# Design review: a nanobody against Alteromonas ThiS

The starting design was a 116-residue nanobody modelled against the thiamine biosynthesis protein ThiS from Alteromonas.

Starting design: QVQLVESGGGLVQPGGRLRLSCAASGFTFNDYLMQWYRQSPGTERELVAAIRGGDGATDYGDSVKGRFTISRDNAKTTVYLEMNSLKPEDTATYYCSALSVDGQYWGRGTQVTVSS

Target: MALVVSGKPLNYRLLRGARYVERTMQITVNDKVTEVVEGLSLKQLIEDLSVDENGLALAVNQQVINRTLWPQHALHADDQVTLFTVVAGG

This is the structural model for those sequences.
């Protein structure tokens, strides 16, 4: 049974013309499909996941996003978010 | 194994009240964002309410603000949705969800029907 029949995301934000507050979208967090509210910021995501920010690094679509930008970086459907701990590099 | 079991749905008249419960097991409940979603046939799933694991901050969909209240009891590993002033448009299957870095889990849903 293929649950992937409806796996292709739709860009509802562009098609609707009006925003429903609290509409959801799918992103990927560490390779796990995750349903979140449209327009969620990286900072809000980290808070929702209850992740310790100390030593945390974050990439969206393979691009590291500086932590000072997390509060204003809005996520979009199908974004691939990677959370990882920065080890002491020397 | 992760389980989320919703209960408390039913048939109620407009203006009525219901309290939904979602009993959770198989994971460290305190760290998870607990959420309620709902969906009617032929529509997209929508977020109803959420409550964070850490600081307990809450958020609500605009259509339910002021009428619904989410809460959690970490000792009982249970999340609740108090639904007041119910309207026919609240009719849906309500799903409990748990989200953390370890993944997102879903319950099987409980039906709420608001009808005269």
């Amino acid at each position: 049974m293929a649950l992937v029949v409806s796996g292709k995301p739709l860009n509802y934000r562009l098609l609707r013309g009006a925003r429903y507050v609290e509409r959801t979208m799918q992103i990927t967090v560490n390779d796990k499909v995750t349903e979140v509210v449209e327009g969620l910021s990286l900072k809000q995501l980290i808070e929702d996941l209850s992740v310790d920010e100390n030593g945390l690094a974050l990439a969206v679509n393979q691009q590291v996003i500086n932590r000072t930008l997390w509060p204003q970086h809005a996520l979009h459907a199908d974004d691939q978010v990677t959370l990882f701990t920065v080890v002491a590099g020397g | 194994q992760v389980q989320l079991v919703e209960s408390g749905g039913g048939l109620v008249q407009p203006g009525g009240r219901l309290r939904l419960s979602c009993a959770a097991s198989g994971f460290t409940f305190n760290d998870y964002l607990m959420q309620w979603y709902r969906q009617s046939p032929g529509t997209e799933r929508e977020l109803v309410a959420a409550i964070r694991g850490g600081d307990g901050a809450t958020d609500y969909g605009d259509s339910v603000k002021g009428r619904f209240t989410i809460s959690r009891d970490n000792a009982k590993t249970t999340v609740y949705l108090e639904m007041n002033s119910l309207k026919p448009e609240d009719t849906a299957t309500y799903y409990c969800s748990a989200l953390s870095v370890d993944g997102q889990y879903w319950g099987r849903g409980t039906q709420v029907t608001v009808s005269s």

The nanobody sat across a strand and a helix of the target. At the strand, its Tyr37, Gln104 and Trp106 surrounded target Glu35, and its Arg45 formed a salt bridge to that glutamate. At the helix, its Arg52 paired with the acidic Glu47 and Asp48, while its Leu33 rested against Asp48. From CDR3, Leu99 and Val101 met target Leu49.

Residues are numbered sequentially along each chain, without an antibody numbering scheme. All structures and effects on binding described here came from prediction, not from laboratory measurement.

## 1. Binder position 99

With methionine in place of Leu99, the predicted binding outlook was poorer than for the starting design. The leucine had nestled against target Thr34 and Leu49, whereas the mutant could not be placed reliably. Methionine is also hydrophobic, so leucine's branched shape may have mattered.

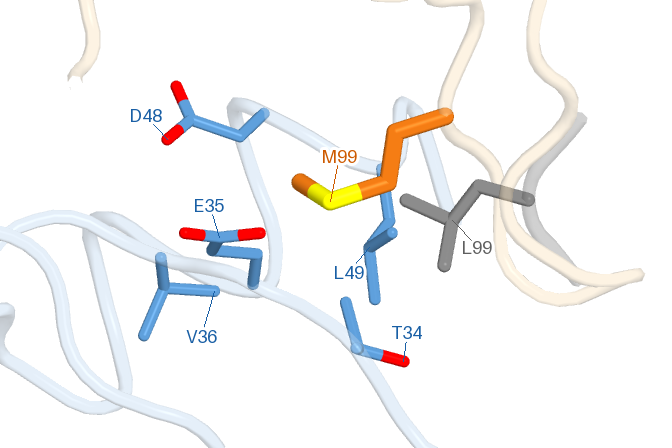
Methionine (orange) in place of binder Leu99 (gray), with target residues including Thr34 and Leu49 in blue. Dashes in these pictures mark polar contacts in a single prediction; only those that persist from model to model count as bonds in the text.

## 2. Binder position 33

For the binder carrying histidine in place of Leu33, modelled association was disfavored relative to the working design. This CDR1 leucine had lain against target Asp48. No dependable pose emerged, though a rigid ring may have fitted there less well.

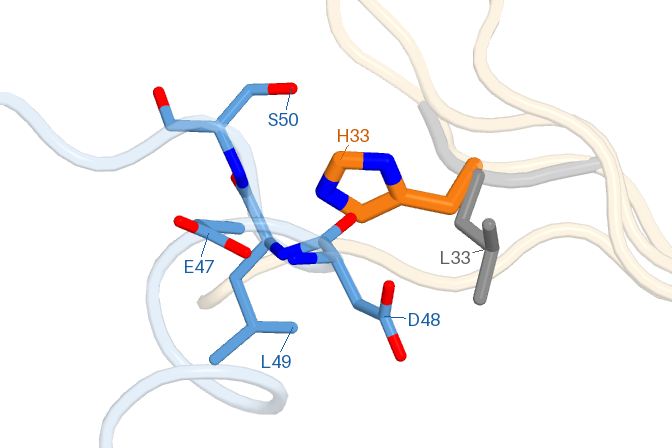
Histidine in place of Leu33, overlaid on the earlier pose near target Asp48.

## 3. Binder position 101

The next mutation was leucine in place of Val101, and predicted binding worsened. Valine had contacted target Leu49, and the mutant's placement was uncertain. The site may have had little room for a longer side chain.

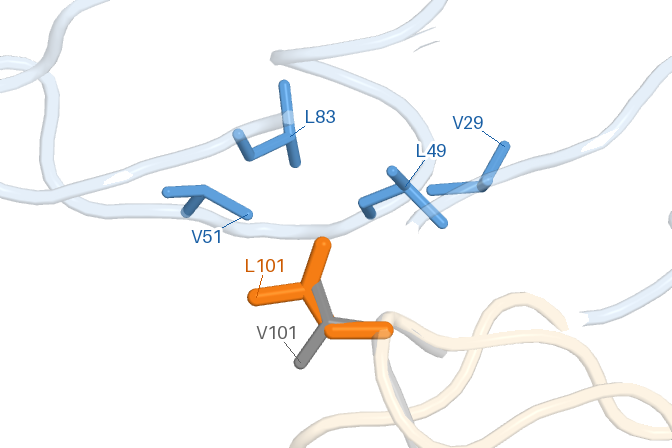
Leucine in place of Val101, overlaid on the earlier pose near target Leu49, Val51 and Leu83.

## 4. Binder position 103

As for aspartate in place of Gly103, computed binding suffered. Glycine had only grazed target Lys32. An acid could in principle pair with that lysine, but no clear pose supported this, and CDR3 may have needed glycine's flexibility.

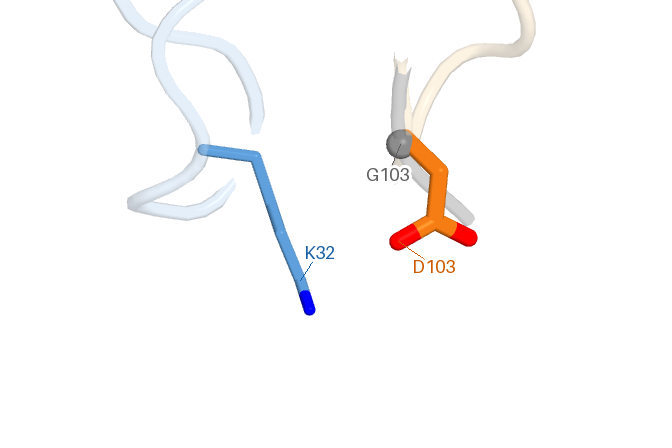
Aspartate in place of Gly103, overlaid on the earlier pose near target Lys32.

## 5. Binder positions 53 and 100

After the introduction of tyrosine in place of Gly53 and valine in place of Ser100, the modelled complex showed impaired binding. The original residues had just brushed target Ser50 and Leu49, respectively. Added bulk may have crowded the interface, but the pose was unresolved and neither mutation was tried alone.

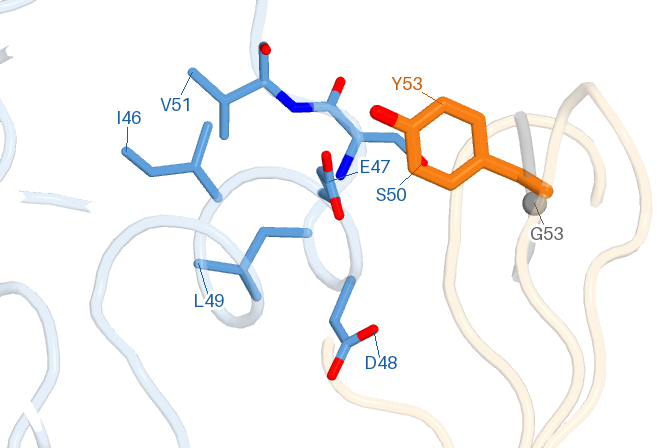
Tyrosine in place of Gly53, overlaid on the earlier pose near target Ile46 through Val51.

## 6. Binder position 104

With tyrosine in place of Gln104, the interface was predicted to weaken. Glutamine had leaned on target Glu35 and hydrogen-bonded to its backbone. The mutant had no settled pose, perhaps because a bulky ring could not reproduce that bond.

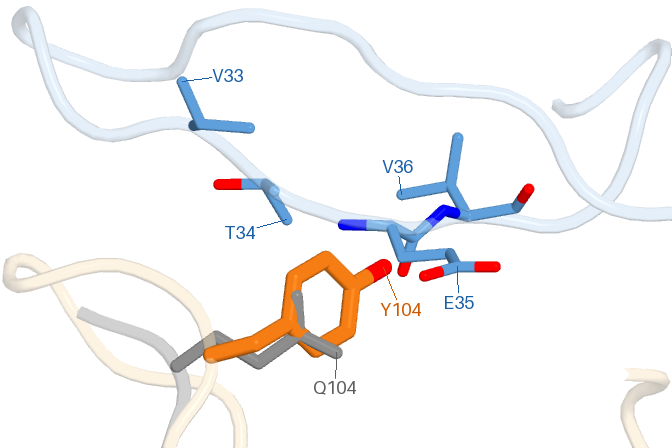
Tyrosine in place of Gln104, overlaid on the earlier pose near target Thr34 and Glu35.

## 7. Binder positions 57 and 58

With lysine in place of Ala57 and leucine in place of Thr58, the predicted binding outlook was better. Neither CDR2 position touched the target consistently before or after, so direct contacts did not explain the gain, although the binder shifted on the target. Both mutations entered the working design.

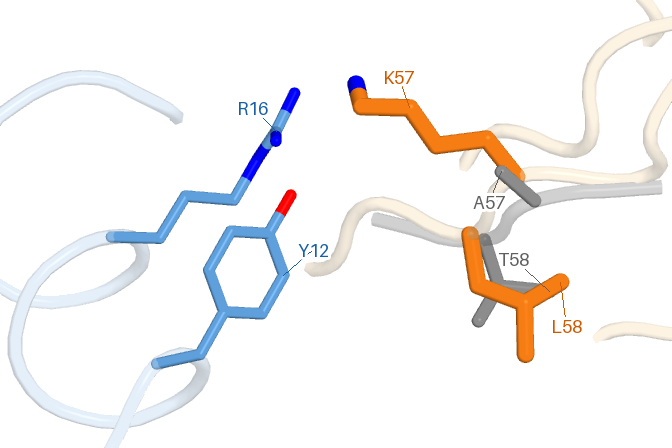
Lysine in place of Ala57 and leucine in place of Thr58, with target Tyr12 and Arg16 and the old binder overlaid on the new pose.

## 8. Binder positions 33 and 52

For the binder carrying isoleucine in place of Leu33 and asparagine in place of Arg52, computed association was strongly disfavored relative to the new working design. Leucine had touched target Asp48, and arginine had formed salt bridges with target Glu47 and Asp48. Losing that positive charge was a plausible cause, but the mutant lacked a reliable pose and isoleucine could have contributed.

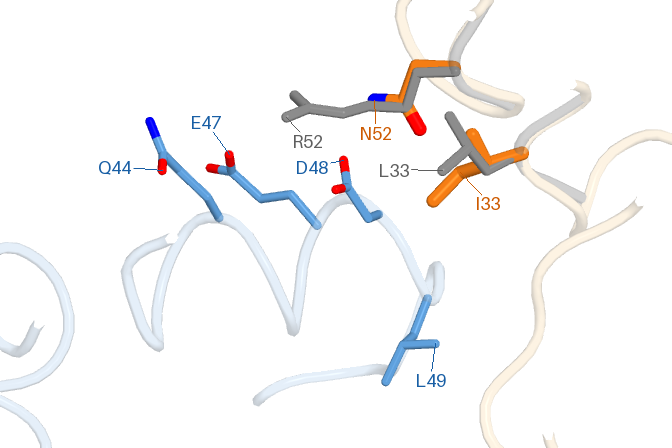
Isoleucine in place of Leu33 and asparagine in place of Arg52, overlaid on the earlier pose near target Glu47 and Asp48.

## 9. Binder position 99

Here the mutation was asparagine in place of Leu99, and predicted binding worsened sharply. No convincing pose remained. A polar amide was probably a poor substitute for leucine's hydrophobic contact with target Thr34 and Leu49.

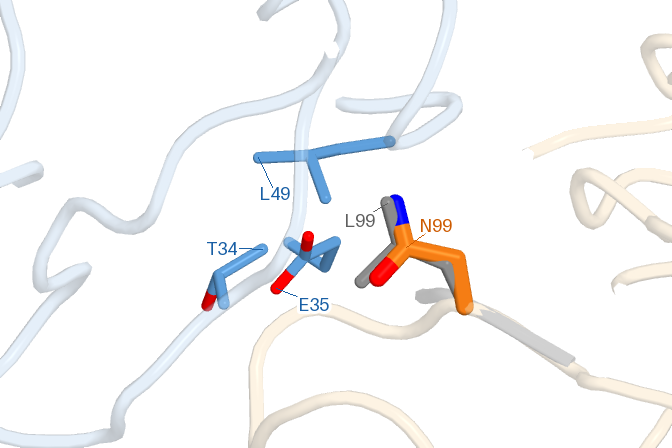
Asparagine in place of Leu99, overlaid on the earlier pose near target Thr34 and Leu49.

## 10. Binder position 104

In the case of asparagine in place of Gln104, modelled binding suffered badly. The binder's position became uncertain. Asparagine kept the amide but was one carbon shorter, suggesting that reaching the backbone of target Glu35 depended on glutamine's length.

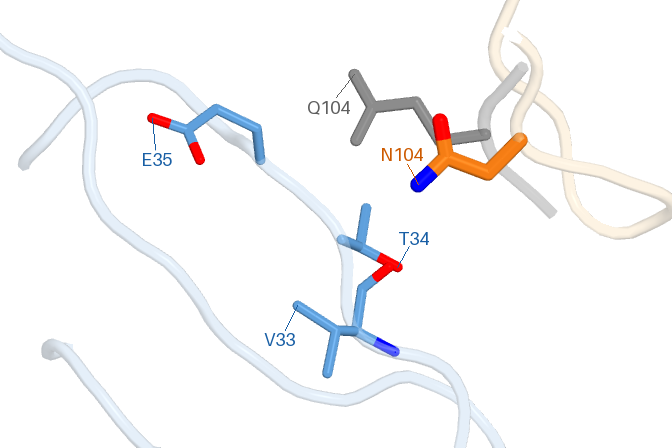
Asparagine in place of Gln104, overlaid on the earlier pose near target Glu35.

## 11. Binder positions 99 and 103

After the introduction of glycine in place of Leu99 and tyrosine in place of Gly103, the computed complex showed severely impaired binding. The side chain that had met target Thr34 and Leu49 was gone, and a large ring occupied the position that had skimmed target Lys32. Either could explain the lack of a well-defined pose.

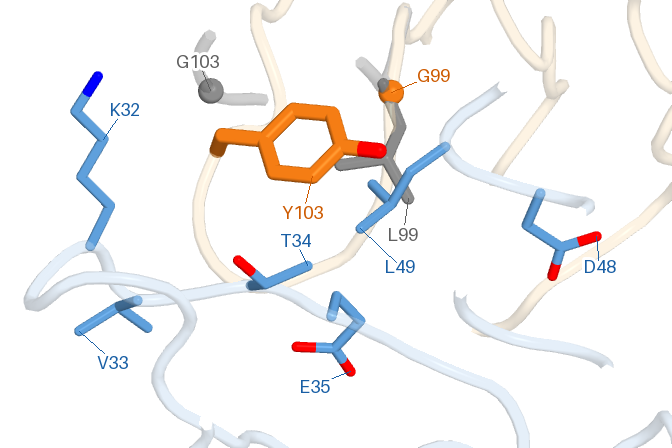
Glycine in place of Leu99 and tyrosine in place of Gly103, overlaid on the earlier pose near target Lys32, Thr34 and Leu49.

## 12. Binder position 33

With arginine in place of Leu33, the interface was predicted to strengthen. Arginine kept the contact with target Asp48 and added a salt bridge to it. The pose also moved, bringing binder Leu47 against target Thr24 and binder Leu58 against target Ala18. These gains apparently outweighed having binder Arg33 and Arg52 near the target's similarly charged Arg19. The mutation was carried forward.

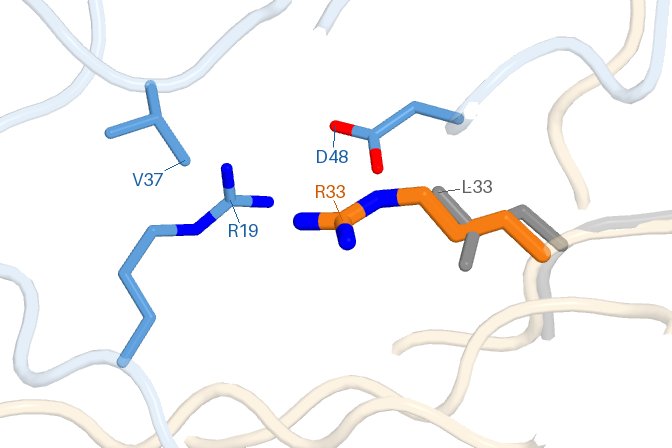
Arginine in place of Leu33, with target Arg19, Val37 and Asp48.

## 13. Binder positions 58 and 101

With threonine back in place of Leu58 and alanine in place of Val101, the predicted binding outlook was far poorer than for the updated working design. Leucine had contacted target Ala18 and shared a backbone hydrogen bond with target Arg19, while valine by then rested on target Val51. Both smaller side chains may have lost hydrophobic contact, but no trustworthy pose confirmed this.

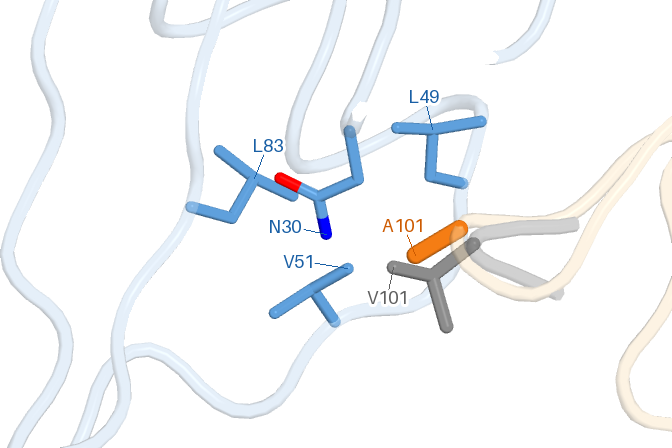
Alanine in place of Val101, overlaid on the earlier pose near target Leu49, Val51 and Leu83.

## 14. Binder positions 33 and 104

For the binder carrying tyrosine in place of Arg33 and arginine in place of Gln104, modelled association was heavily disfavored. Tyrosine lacked the charge to pair with target Asp48, and the new arginine may have disturbed the hydrogen bond to target Glu35. The pose was unclear, and the two effects could not be separated.

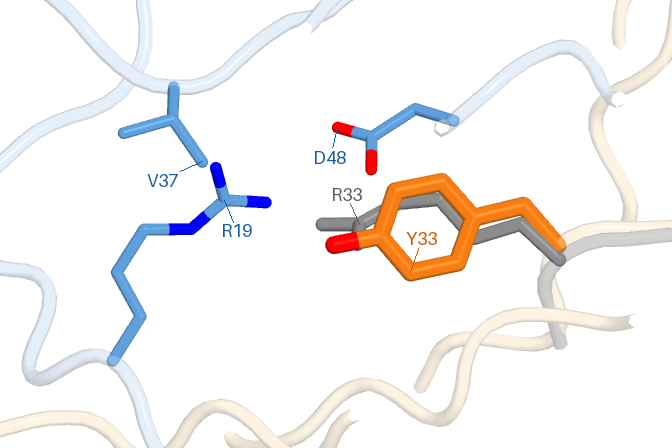
Tyrosine in place of Arg33, overlaid on the earlier pose near target Arg19 and Asp48.

## 15. Binder positions 33 and 99

This design had glutamine in place of Arg33 and threonine in place of Leu99, and predicted binding worsened greatly. It could not be positioned with confidence. Losing the salt bridge to target Asp48, reducing the packing against target Thr34 and Leu49, or both could have been responsible.

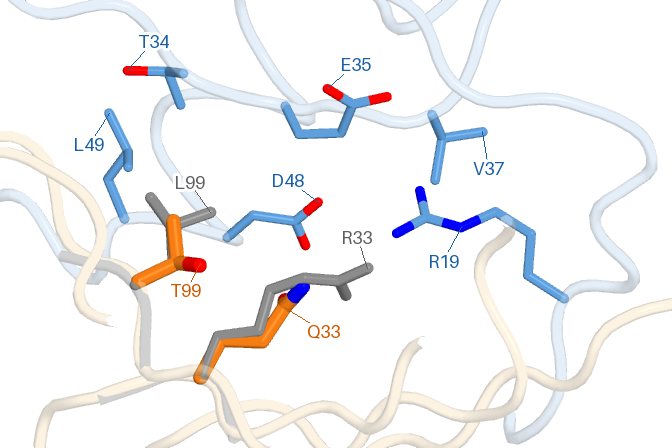
Glutamine in place of Arg33 and threonine in place of Leu99, overlaid on the earlier pose near target Thr34, Asp48 and Leu49.

## 16. Binder position 58

As for tryptophan in place of Leu58, computed binding suffered. The backbone hydrogen bond with target Arg19 survived, but the side chain exchanged target Ala18 for target Leu15 as its partner. The large ring may have been unable to settle where leucine had fitted.

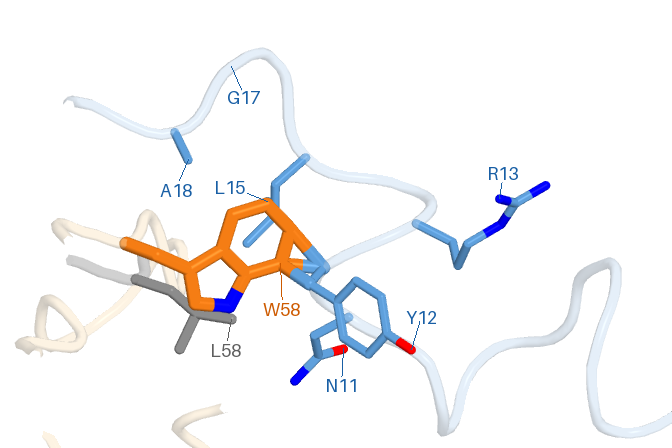
Tryptophan in place of Leu58, with target Leu15, Gly17 and Ala18.

## 17. Binder positions 99 and 103

After the introduction of valine in place of Leu99 and asparagine in place of Gly103, the modelled complex showed greatly impaired binding. Valine may have been too short to span target Thr34 and Leu49, or asparagine may have strained the binder's loop near target Lys32. No firm pose distinguished these possibilities.

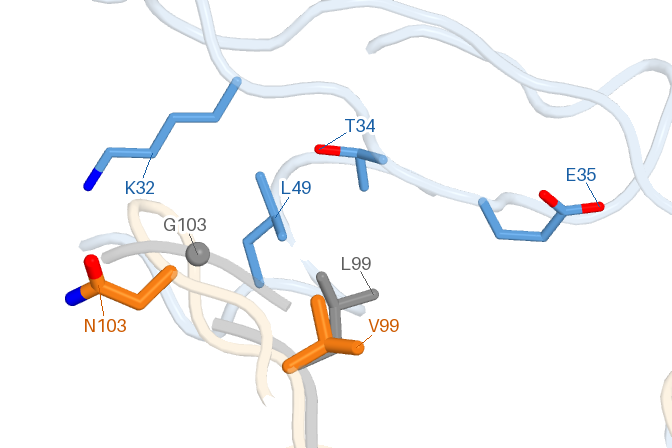
Valine in place of Leu99 and asparagine in place of Gly103, overlaid on the earlier pose near target Lys32, Thr34 and Leu49.

## 18. Binder position 31

With asparagine in place of Asp31, the interface was predicted to become stronger. Aspartate had hydrogen-bonded through its backbone to target Ser50, whereas asparagine only grazed target Leu49 and Ser50, so the contacts did not explain the gain. Removing a negative charge near the target's acidic helix may have helped. The mutation was kept.

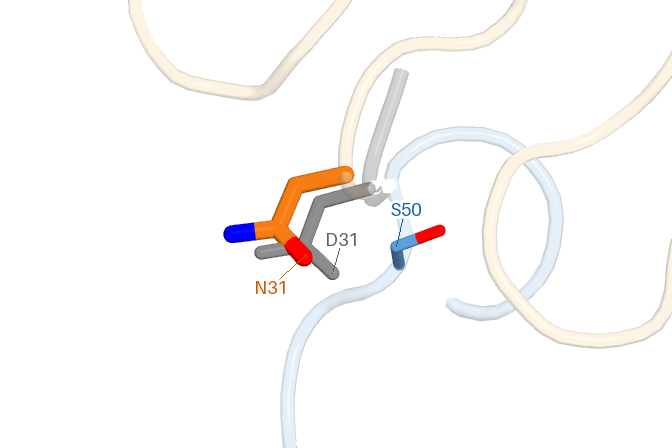
Asparagine in place of Asp31, with target Ser50.

## The resulting design

Design 18 was the best overall, combining Asn31, Arg33, Lys57 and Leu58. It was predicted to bind far better than the starting design, and its interface was modelled with confidence.

Final design: QVQLVESGGGLVQPGGRLRLSCAASGFTFNNYRMQWYRQSPGTERELVAAIRGGDGKLDYGDSVKGRFTISRDNAKTTVYLEMNSLKPEDTATYYCSALSVDGQYWGRGTQVTVSS

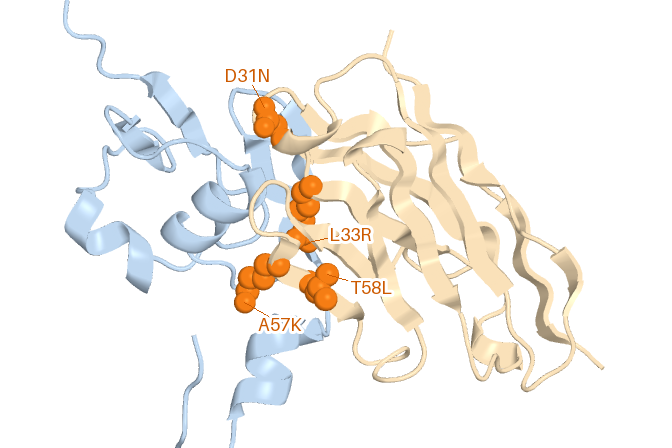
The whole final complex, with the target pale blue, the binder pale orange and side chains that differ from the start as orange spheres.

## What this target wants from a binder

At the target's acidic helix, the predictions favored long, positive side chains: binder Arg33 against Asp48, and binder Arg52 against Glu47 and Asp48. They also preferred neutral asparagine to aspartate at binder position 31.

In CDR3, they favored closely fitting hydrophobic residues, with Leu99 on target Thr34 and Leu49, and Val101 on target Val51. Glutamine at binder position 104, which reached the backbone of target Glu35, outperformed both asparagine and tyrosine.

Along the target strand from Ala18 to Val21, the favored model paired backbones through binder Leu58, Tyr60 and Asp62, while binder Asp59 formed a salt bridge with target Arg19. Binder Lys57 hydrogen-bonded to the backbone of target Gly17, and leucine suited position 58 better than the bulkier tryptophan.

The predictions argued against replacing binder Leu99 or Gln104, even conservatively, lengthening Val101, or putting histidine at position 33 or aspartate at position 103. Designs that removed Arg33 or Arg52, shrank Val101, or enlarged Gly53 and Ser100 were also disfavored, although that evidence came only from paired mutations.